Target: cyclic nucleotide-binding domain-containing protein from Betaproteobacteria.

Target sequence: MAEAAIIRDNTEHAQLTQFLTQQYLCESLTVAEVNTLLNYLTVLRFSSDAVISDVGDVGDELYFVVKGEVALVIPDGTNEYEVVRSSAGEMLGMMSFFDKRARSVRLVAKAADTQVLKLPRAMYKRMKVEHPYIAINIVEQAVLSMDHLFRAVSSDHAQFSHYLYGPGVKT

Starting minibinder sequence: GKKLRRLLRRLERKKRRTERKLRRARKSGSPDKHERIDQIRKMLFLILMASFAARMYDYGFIPEEIAINFHEVALAN

Predicted structure:
């Protein structure tokens, strides 16, 4: 029985519930629904510069940042290029999660005690059957998170791209 | 609809051009090489996001107009 993706400490479970009820991910969920959601999740902890997932990995997990920072990186040989950085309350890994595509970006922890909640794809599929309202809320929040990241990157790039390349960006 | 399919084809062409620009920028001896690579990677990320939005529409998770908006922004950049 997979009642809990093993948050073993009752204190930690209560703290995560309190944290999550304050996040956009759970804005439309009751406390009871947040407690239910936690049964599908695993807590992962990372040191600074640890790779959470890499380009080419199968997109079998969705992540939600609890503490610390995660950089979204496009590798270039030996160099890492950070496109955007995400912090507590933000969802990651959605670009390849819903259709099992290979990851297109690397996720790297950038704070000494970076904590994320992991939703494995198998657990999401189970959640869709057992708690469809919670599952649809996750999809809606993935869309909002996608929009937020896109908007943050596009404003900066749009200004610089137009300046450097002129109308050529139209292609 | 028809509009999204046309935008998808344009975006795929832009993706290939952007990838070629990245390869050329990596080989450049230009003093602004690093800055150019950074901006090309941001463009590639926007293209990836627009492609993802189209898949979300195909799966029924978002309306077509949201996917179109992502594509139009990515193509305008």
């Amino acid at each position: 029985m997979a009642e809990a993706a093993i948050i073993r400490d009752n204190t930690e479970h209560a703290q995560l519930t309190q944290f999550l009820t304050q996040q956009y991910l759970c804005e439309s969920l009751t406390v009871a629904e947040v407690n239910t959601l936690l049964n599908y999740l695993t807590v992962l902890r990372f040191s600074s510069d640890a790779v959470i997932s890499d380009v080419g990995d199968v997109g079998d997990e969705l992540y939600f940042v609890v503490k610390g920072e995660v950089a979204l990186v496009i590798p270039d040989g030996t160099n890492e290029y950070e496109v955007v950085r995400s912090s507590a309350g933000e969802m990651l890994g959605m670009m390849s999660f819903f259709d099992k595509r290979a990851r297109s970006v690397r996720l790297v922890a950038k704070a000494a005690d970076t904590q994320v909640l992991k939703l494995p794809r198998a657990m999401y599929k189970r959640m869709k059957v057992e708690h469809p309202y919670i599952a649809i809320n996750i999809v809606e929040q993935a869309v909002l998170s996608m929009d937020h990241l896109f908007r943050a990157v596009s404003s900066d790039h749009a200004q610089f791209s137009h300046y450097l390349y002129g109308p050529g960006v139209k292609t | 609809g028809k509009k999204l399919r046309r935008l998808l084809r344009r975006l795929e062409r832009k993706k290939r051009r952007t990838e070629r620009k990245l390869r050329r920028a990596r080989k450049s001896g230009s003093p602004d090489k690093h800055e150019r690579i950074d901006q090309i990677r941001k463009m590639l990320f926007l293209i990836l996001m627009a492609s993802f939005a189209a898949r979300m529409y195909d799966y029924g998770f978002i309306p077509e107009e949201i996917a179109i908006n992502f594509h139009e922004v990515a193509l305008a950049n």

All structures and binding outcomes below were predicted by computation, and none was measured.

## Mutant 1: Arg26

Changing the binder's arginine 26 to phenylalanine gave a large predicted loss. Arg26, in helix 1, had formed a salt bridge with target Asp76, and the mutant could not be placed reliably on the target. A nonpolar ring was probably a poor partner for that carboxylate.

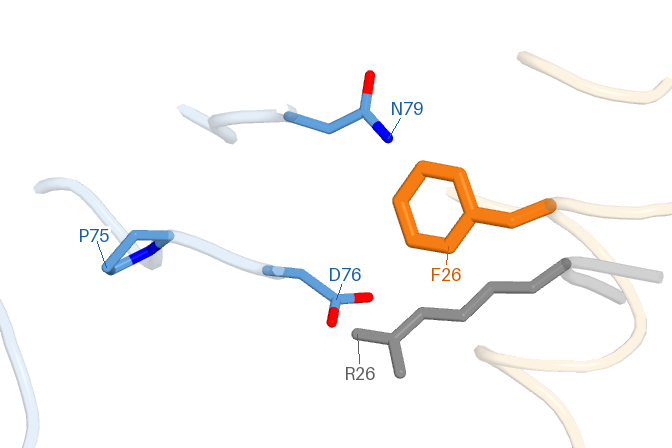
Arginine 26 to phenylalanine, with the old side chain in gray, the new one in orange, and target Pro75, Asp76 and Asn79 in blue. Each close-up shows one of several predicted models, with close polar atoms joined by dashes; the discussion ignores those that don't recur across predictions.

## Mutant 2: Arg17

The arginine 17 to proline mutant greatly underperformed the parent sequence in silico. Arg17 had no steady target contact, yet the mutant yielded no trustworthy binding pose. Proline cannot donate a backbone hydrogen bond, so it may have disrupted helix 1.

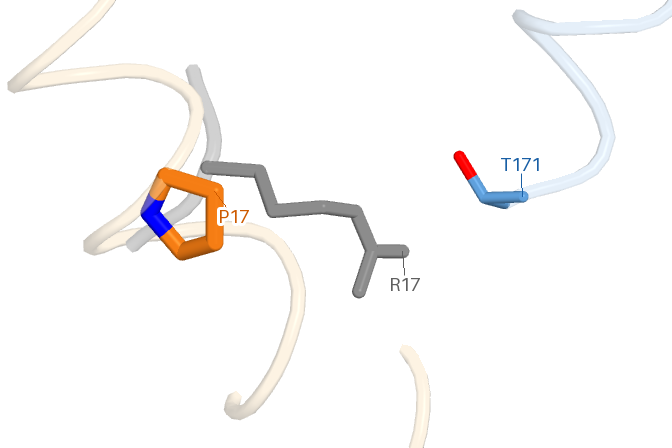
Arginine 17 to proline, overlaid on the parent's pose, with target Thr171.

## Mutant 3: Met43

Editing methionine 43 to glutamine, in helix 2, was predicted to be very harmful. Met43 did not consistently touch the target, and the mutant's placement was uncertain, so contacts did not explain the loss. The nonpolar side chain may have supported the binder's own fold.

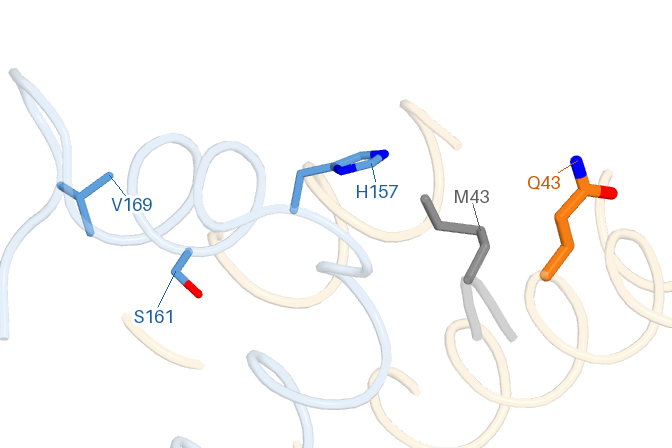
Methionine 43 to glutamine, with target His157, Ser161 and Val169.

## Mutant 4: Leu75

With leucine 75 changed to phenylalanine, the design was expected to be a much weaker binder. This helix 3 leucine had no stable target contact to lose, but no dependable complex emerged for the mutant. One possibility was that the bulkier ring disturbed helix packing.

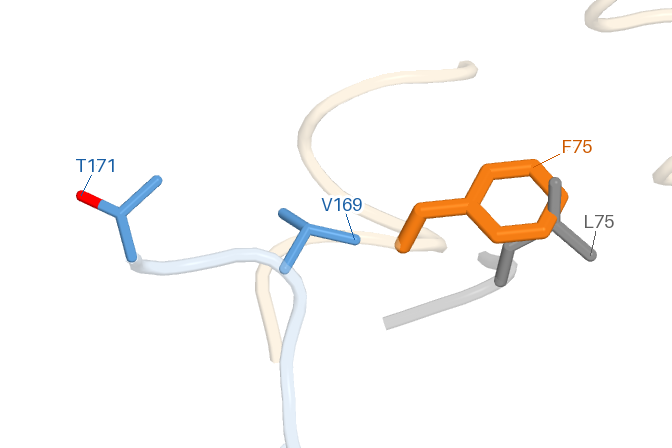
Leucine 75 to phenylalanine, with target Val169 and Thr171.

## Mutant 5: Val73

Changing valine 73 to arginine produced a large predicted gain, and this mutant became the parent sequence. Val73, in helix 3, had rested against target Phe150. Arginine kept that contact, formed salt bridges with target Asp147 and Asp156, and hydrogen-bonded to the backbone of target Ala158. Its long, positively charged side chain appeared to suit an aromatic surface flanked by acids.

The pose also shifted. Binder Ile37 replaced Asp38 and Lys42 in packing against target Tyr81, while binder Ile66 took over from Ile62 at target Val143 and also met target Phe160.

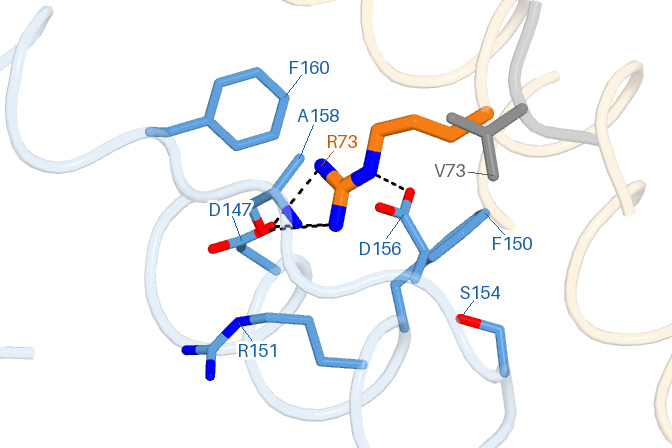
Valine 73 to arginine, with target Asp147, Phe150, Arg151, Ser154, Asp156, Ala158 and Phe160.

## Mutant 6: Arg41

Editing arginine 41 to tyrosine was predicted to be harmless but no help, and it was not kept. Both helix 2 side chains lay against target Ile74, Asp76 and Tyr81, with a hydrogen bond replacing the salt bridge to Asp76. Charge therefore seemed dispensable here. Binder Arg73 also lost its contact with target Asp156, without an evident net cost.

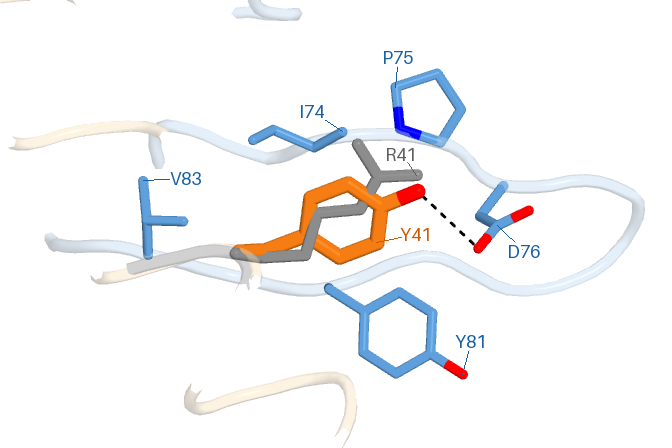
Arginine 41 to tyrosine, with target Ile74, Pro75, Asp76, Tyr81 and Val83.

## Mutant 7: Arg55

The arginine 55 to aspartate mutant performed about as well as the parent sequence in silico and was not adopted. Arg55, in helix 2, had paired with target Asp99 while sitting near the like-charged target Arg101. Aspartate reversed this, pairing with Arg101 while close to Asp99. Either charge thus met an attraction and a repulsion, which plausibly evened out.

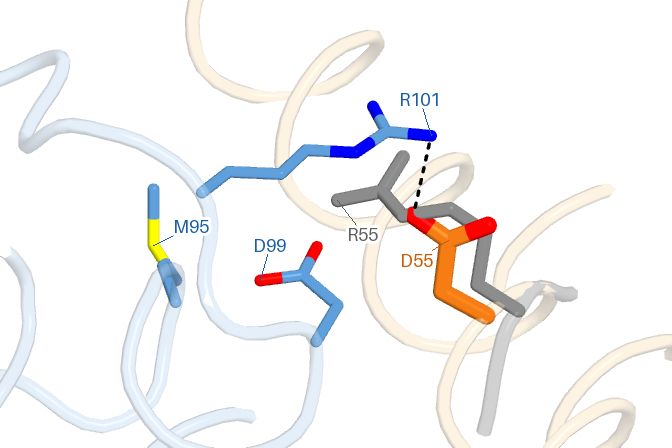
Arginine 55 to aspartate, with target Met95, Asp99 and Arg101.

## Mutant 8: Leu46

A predicted loss followed the edit of leucine 46 to methionine. Both side chains reached from helix 2 to target Phe150, Val153 and Ser154, so the contacts offered no explanation. Branched leucine may have fitted this patch better than the more flexible methionine.

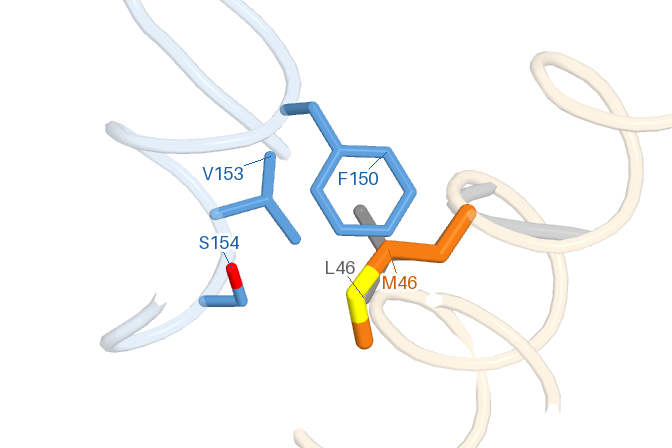
Leucine 46 to methionine, with target Phe150, Val153 and Ser154.

## Mutant 9: Phe45

Changing phenylalanine 45 to methionine was predicted to be strongly harmful. The helix 2 ring had nestled among target Leu72, Val83, Met95, Val105 and Val153, whereas the mutant had no well-defined pose. Hydrophobicity alone seemed insufficient for this pocket, which probably needed the ring's bulk and rigidity.

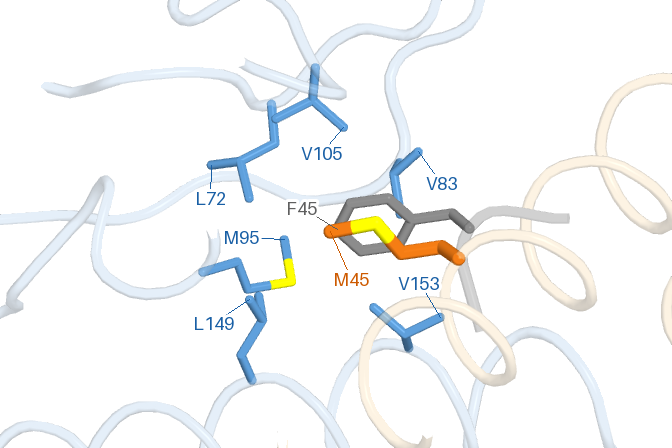
Phenylalanine 45 to methionine, with target Leu72, Val83, Met95, Val105, Leu149 and Val153.

## Mutant 10: Arg73

The arginine 73 to threonine mutant was expected to bind far more weakly than the parent sequence. Threonine still touched target Phe150 and hydrogen-bonded to target Arg151, but the links to target Asp147, Asp156 and Ala158 disappeared. Like valine, it probably lacked the necessary reach and charge. Binder Ala74 also left Phe150, and binder Ile62 replaced Ile66 at target Val143.

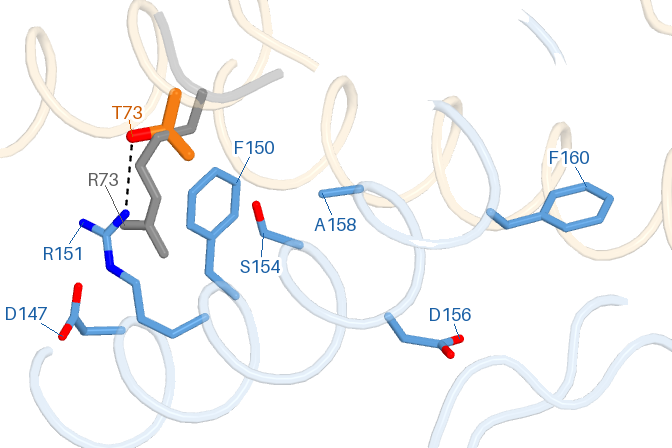
Arginine 73 to threonine, with target Asp147, Phe150, Arg151, Ser154, Asp156, Ala158 and Phe160.

## Mutant 11: Arg73

Editing arginine 73 to lysine gave a large predicted loss. Lysine preserved the salt bridge to target Asp147 and the packing against target Phe150, but missed target Asp156 and Ala158. Elsewhere, binder Ile66 lost target Phe160, and binder Asp38 regained target Tyr81. Positive charge alone was apparently not enough, perhaps because arginine's broad guanidinium group can engage more partners at once.

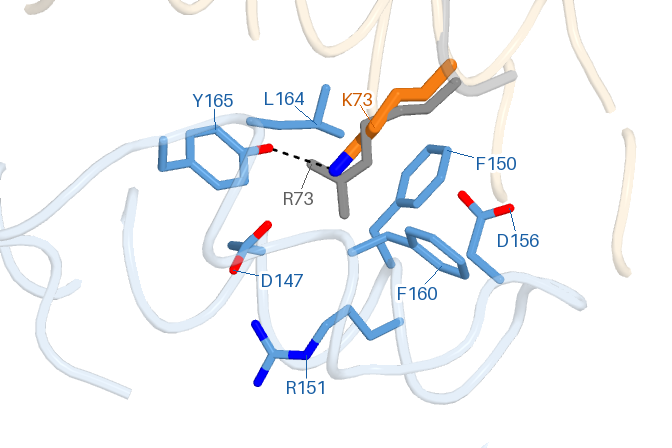
Arginine 73 to lysine, with target Asp147, Phe150, Arg151, Asp156, Phe160, Leu164 and Tyr165.

## Mutant 12: Asn69

The asparagine 69 to glycine mutant underperformed in silico. Asn69 had leaned on target Phe160, which glycine only grazed. The lost packing, glycine's tendency to loosen a helix (here helix 3), or both could have been responsible.

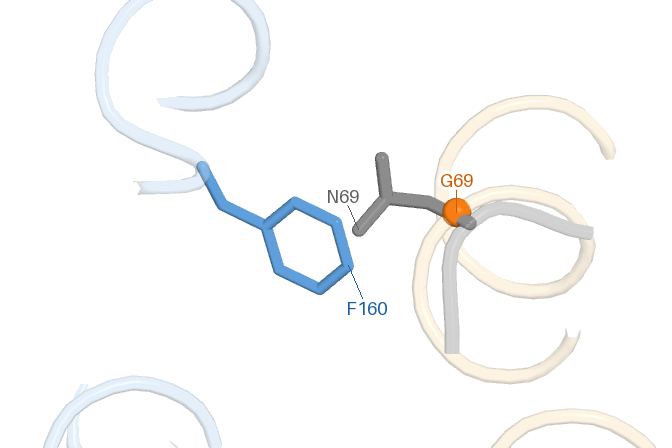
Asparagine 69 to glycine, with target Phe160.

## Mutant 13: Asp38

The aspartate 38 to leucine mutant outperformed the parent sequence in silico, so Leu38 was carried forward alongside Arg73. Asp38, in helix 2, had only brushed target Tyr81 and Glu82, while leucine packed against target Tyr81 and Val83. A nonpolar side chain probably suited this strand surface better than an acid near Glu82. The gain came even though binder Arg41 lost packing against target Asp76 and Tyr81, and binder Leu48 against target Ser104.

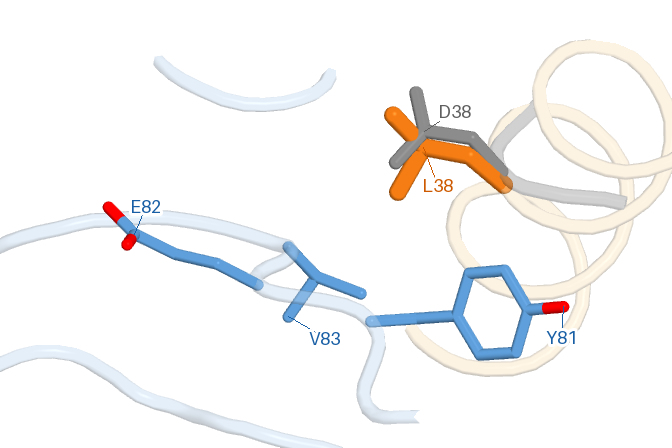
Aspartate 38 to leucine, with target Tyr81, Glu82 and Val83.

## Mutant 14: Asn77

Changing asparagine 77 to threonine was predicted to be neutral, leaving the parent sequence unchanged. The binder's C-terminal asparagine had made only glancing contact with target Phe150, Ser154 and Ser155, and threonine just skimmed Ser154. Neither seemed to contribute much.

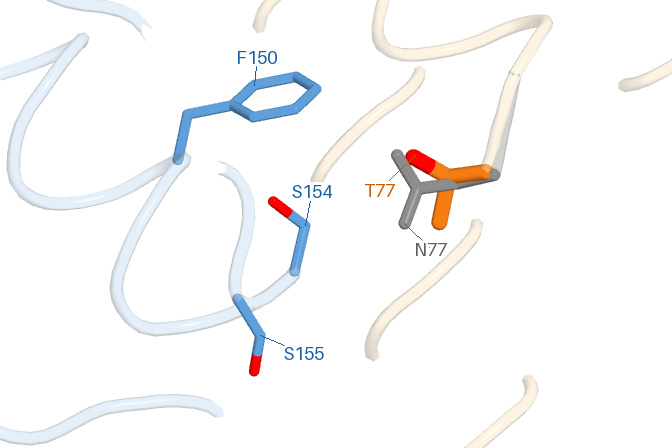
Asparagine 77 to threonine, with target Phe150, Ser154 and Ser155.

## Mutant 15: Phe70

Editing phenylalanine 70 to tyrosine was expected to give a weaker binder. Phe70, in helix 3, had sat against target Met146, Asp147, Phe150 and Phe160. Tyrosine hydrogen-bonded to the Asp147 backbone but packed only against Met146 and Phe150. Binder Phe52 and Ile66 also lost touch with target Asp99 and Val143, respectively. Accommodating the hydroxyl may have cost more than the new bond returned.

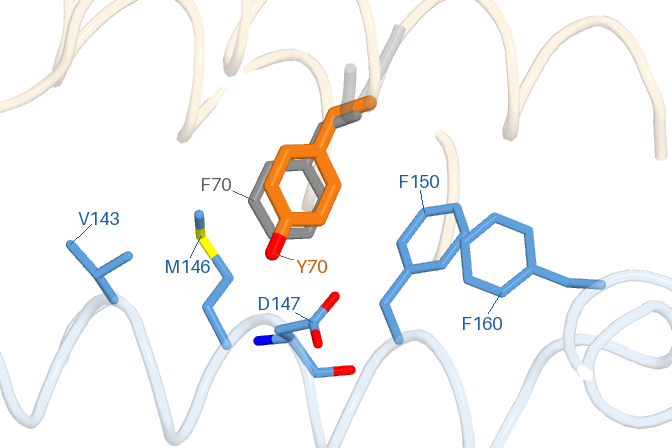
Phenylalanine 70 to tyrosine, with target Val143, Met146, Asp147, Phe150 and Phe160.

## Mutant 16: Pro63

The edit of proline 63 to leucine brought a large predicted loss. Neither residue made lasting contact with the target, and the loss of binder Leu38's packing against target Val83 did not clearly explain so large an effect. Proline may have stiffened the loop that positioned helix 3 relative to helix 2.

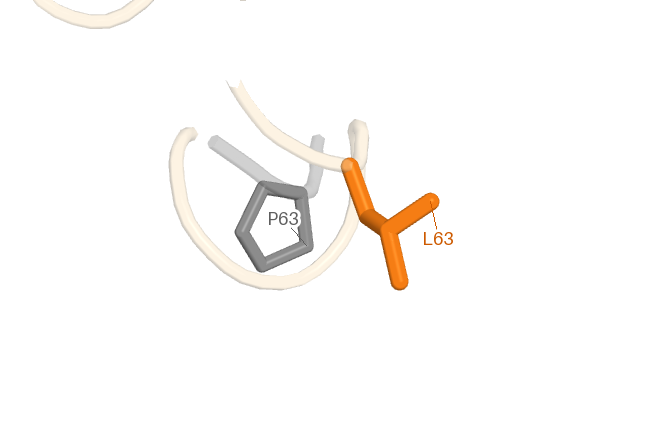
Proline 63 to leucine, with the parent overlaid on the mutant's pose and no target residue near enough to draw.

## Mutant 17: Arg26

The arginine 26 to histidine mutant roughly matched the parent sequence in silico and was not retained. Histidine replaced the salt bridge to target Asp76 with a hydrogen bond and packing, while binder Leu38 lost contact with target Val83. Together with the earlier phenylalanine result, this suggested that position 26 needed a polar partner for Asp76, though not necessarily a charged one.

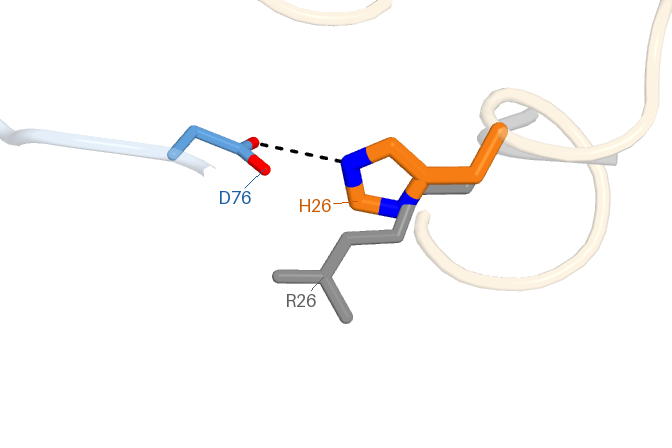
Arginine 26 to histidine, with target Asp76.

## Final design

The best design combined valine 73 to arginine with aspartate 38 to leucine. It far outperformed the starting sequence in silico, and its interface was predicted with confidence.

Final sequence: GKKLRRLLRRLERKKRRTERKLRRARKSGSPDKHERILQIRKMLFLILMASFAARMYDYGFIPEEIAINFHERALAN

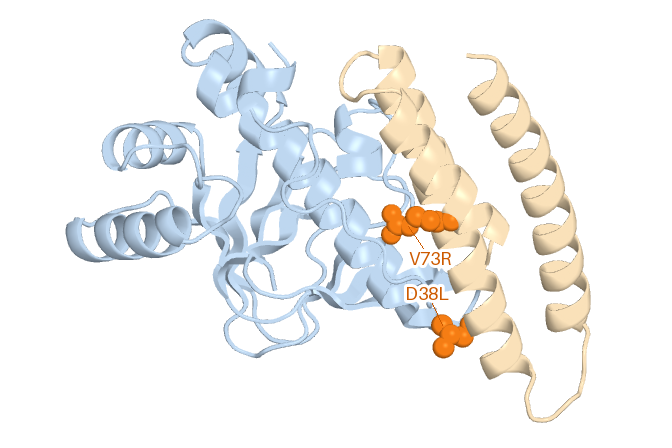
The final complex, with the target in pale blue, the binder in pale orange, and binder Leu38 and Arg73 as orange spheres.

## What the predictions favored

The predictions favored a hydrophobic face on binder helices 2 and 3. This meant phenylalanine at 45 for the pocket around target Val83 and Met95, phenylalanine at 70 against target Met146 and Phe150, leucine at 46 beside target Val153, and leucine at 38 on target Tyr81. Binder Met49, Phe52, Met56, Phe61 and Ile66 extended this face but were never varied.

Among the binder's polar positions, 73 favored arginine over valine, threonine and lysine near target Asp147 and Asp156. Positions 26 and 41 each accepted another hydrogen-bonding partner for target Asp76, and 55 tolerated either charge.

The predictions argued against a nonpolar ring at binder position 26, methionine at 45 or 46, glycine at 69 and tyrosine at 70. Outside the steady contacts, they also disfavored proline at 17, glutamine at 43, leucine at 63 and phenylalanine at 75, possibly because these disturbed the fold that presented the binding face.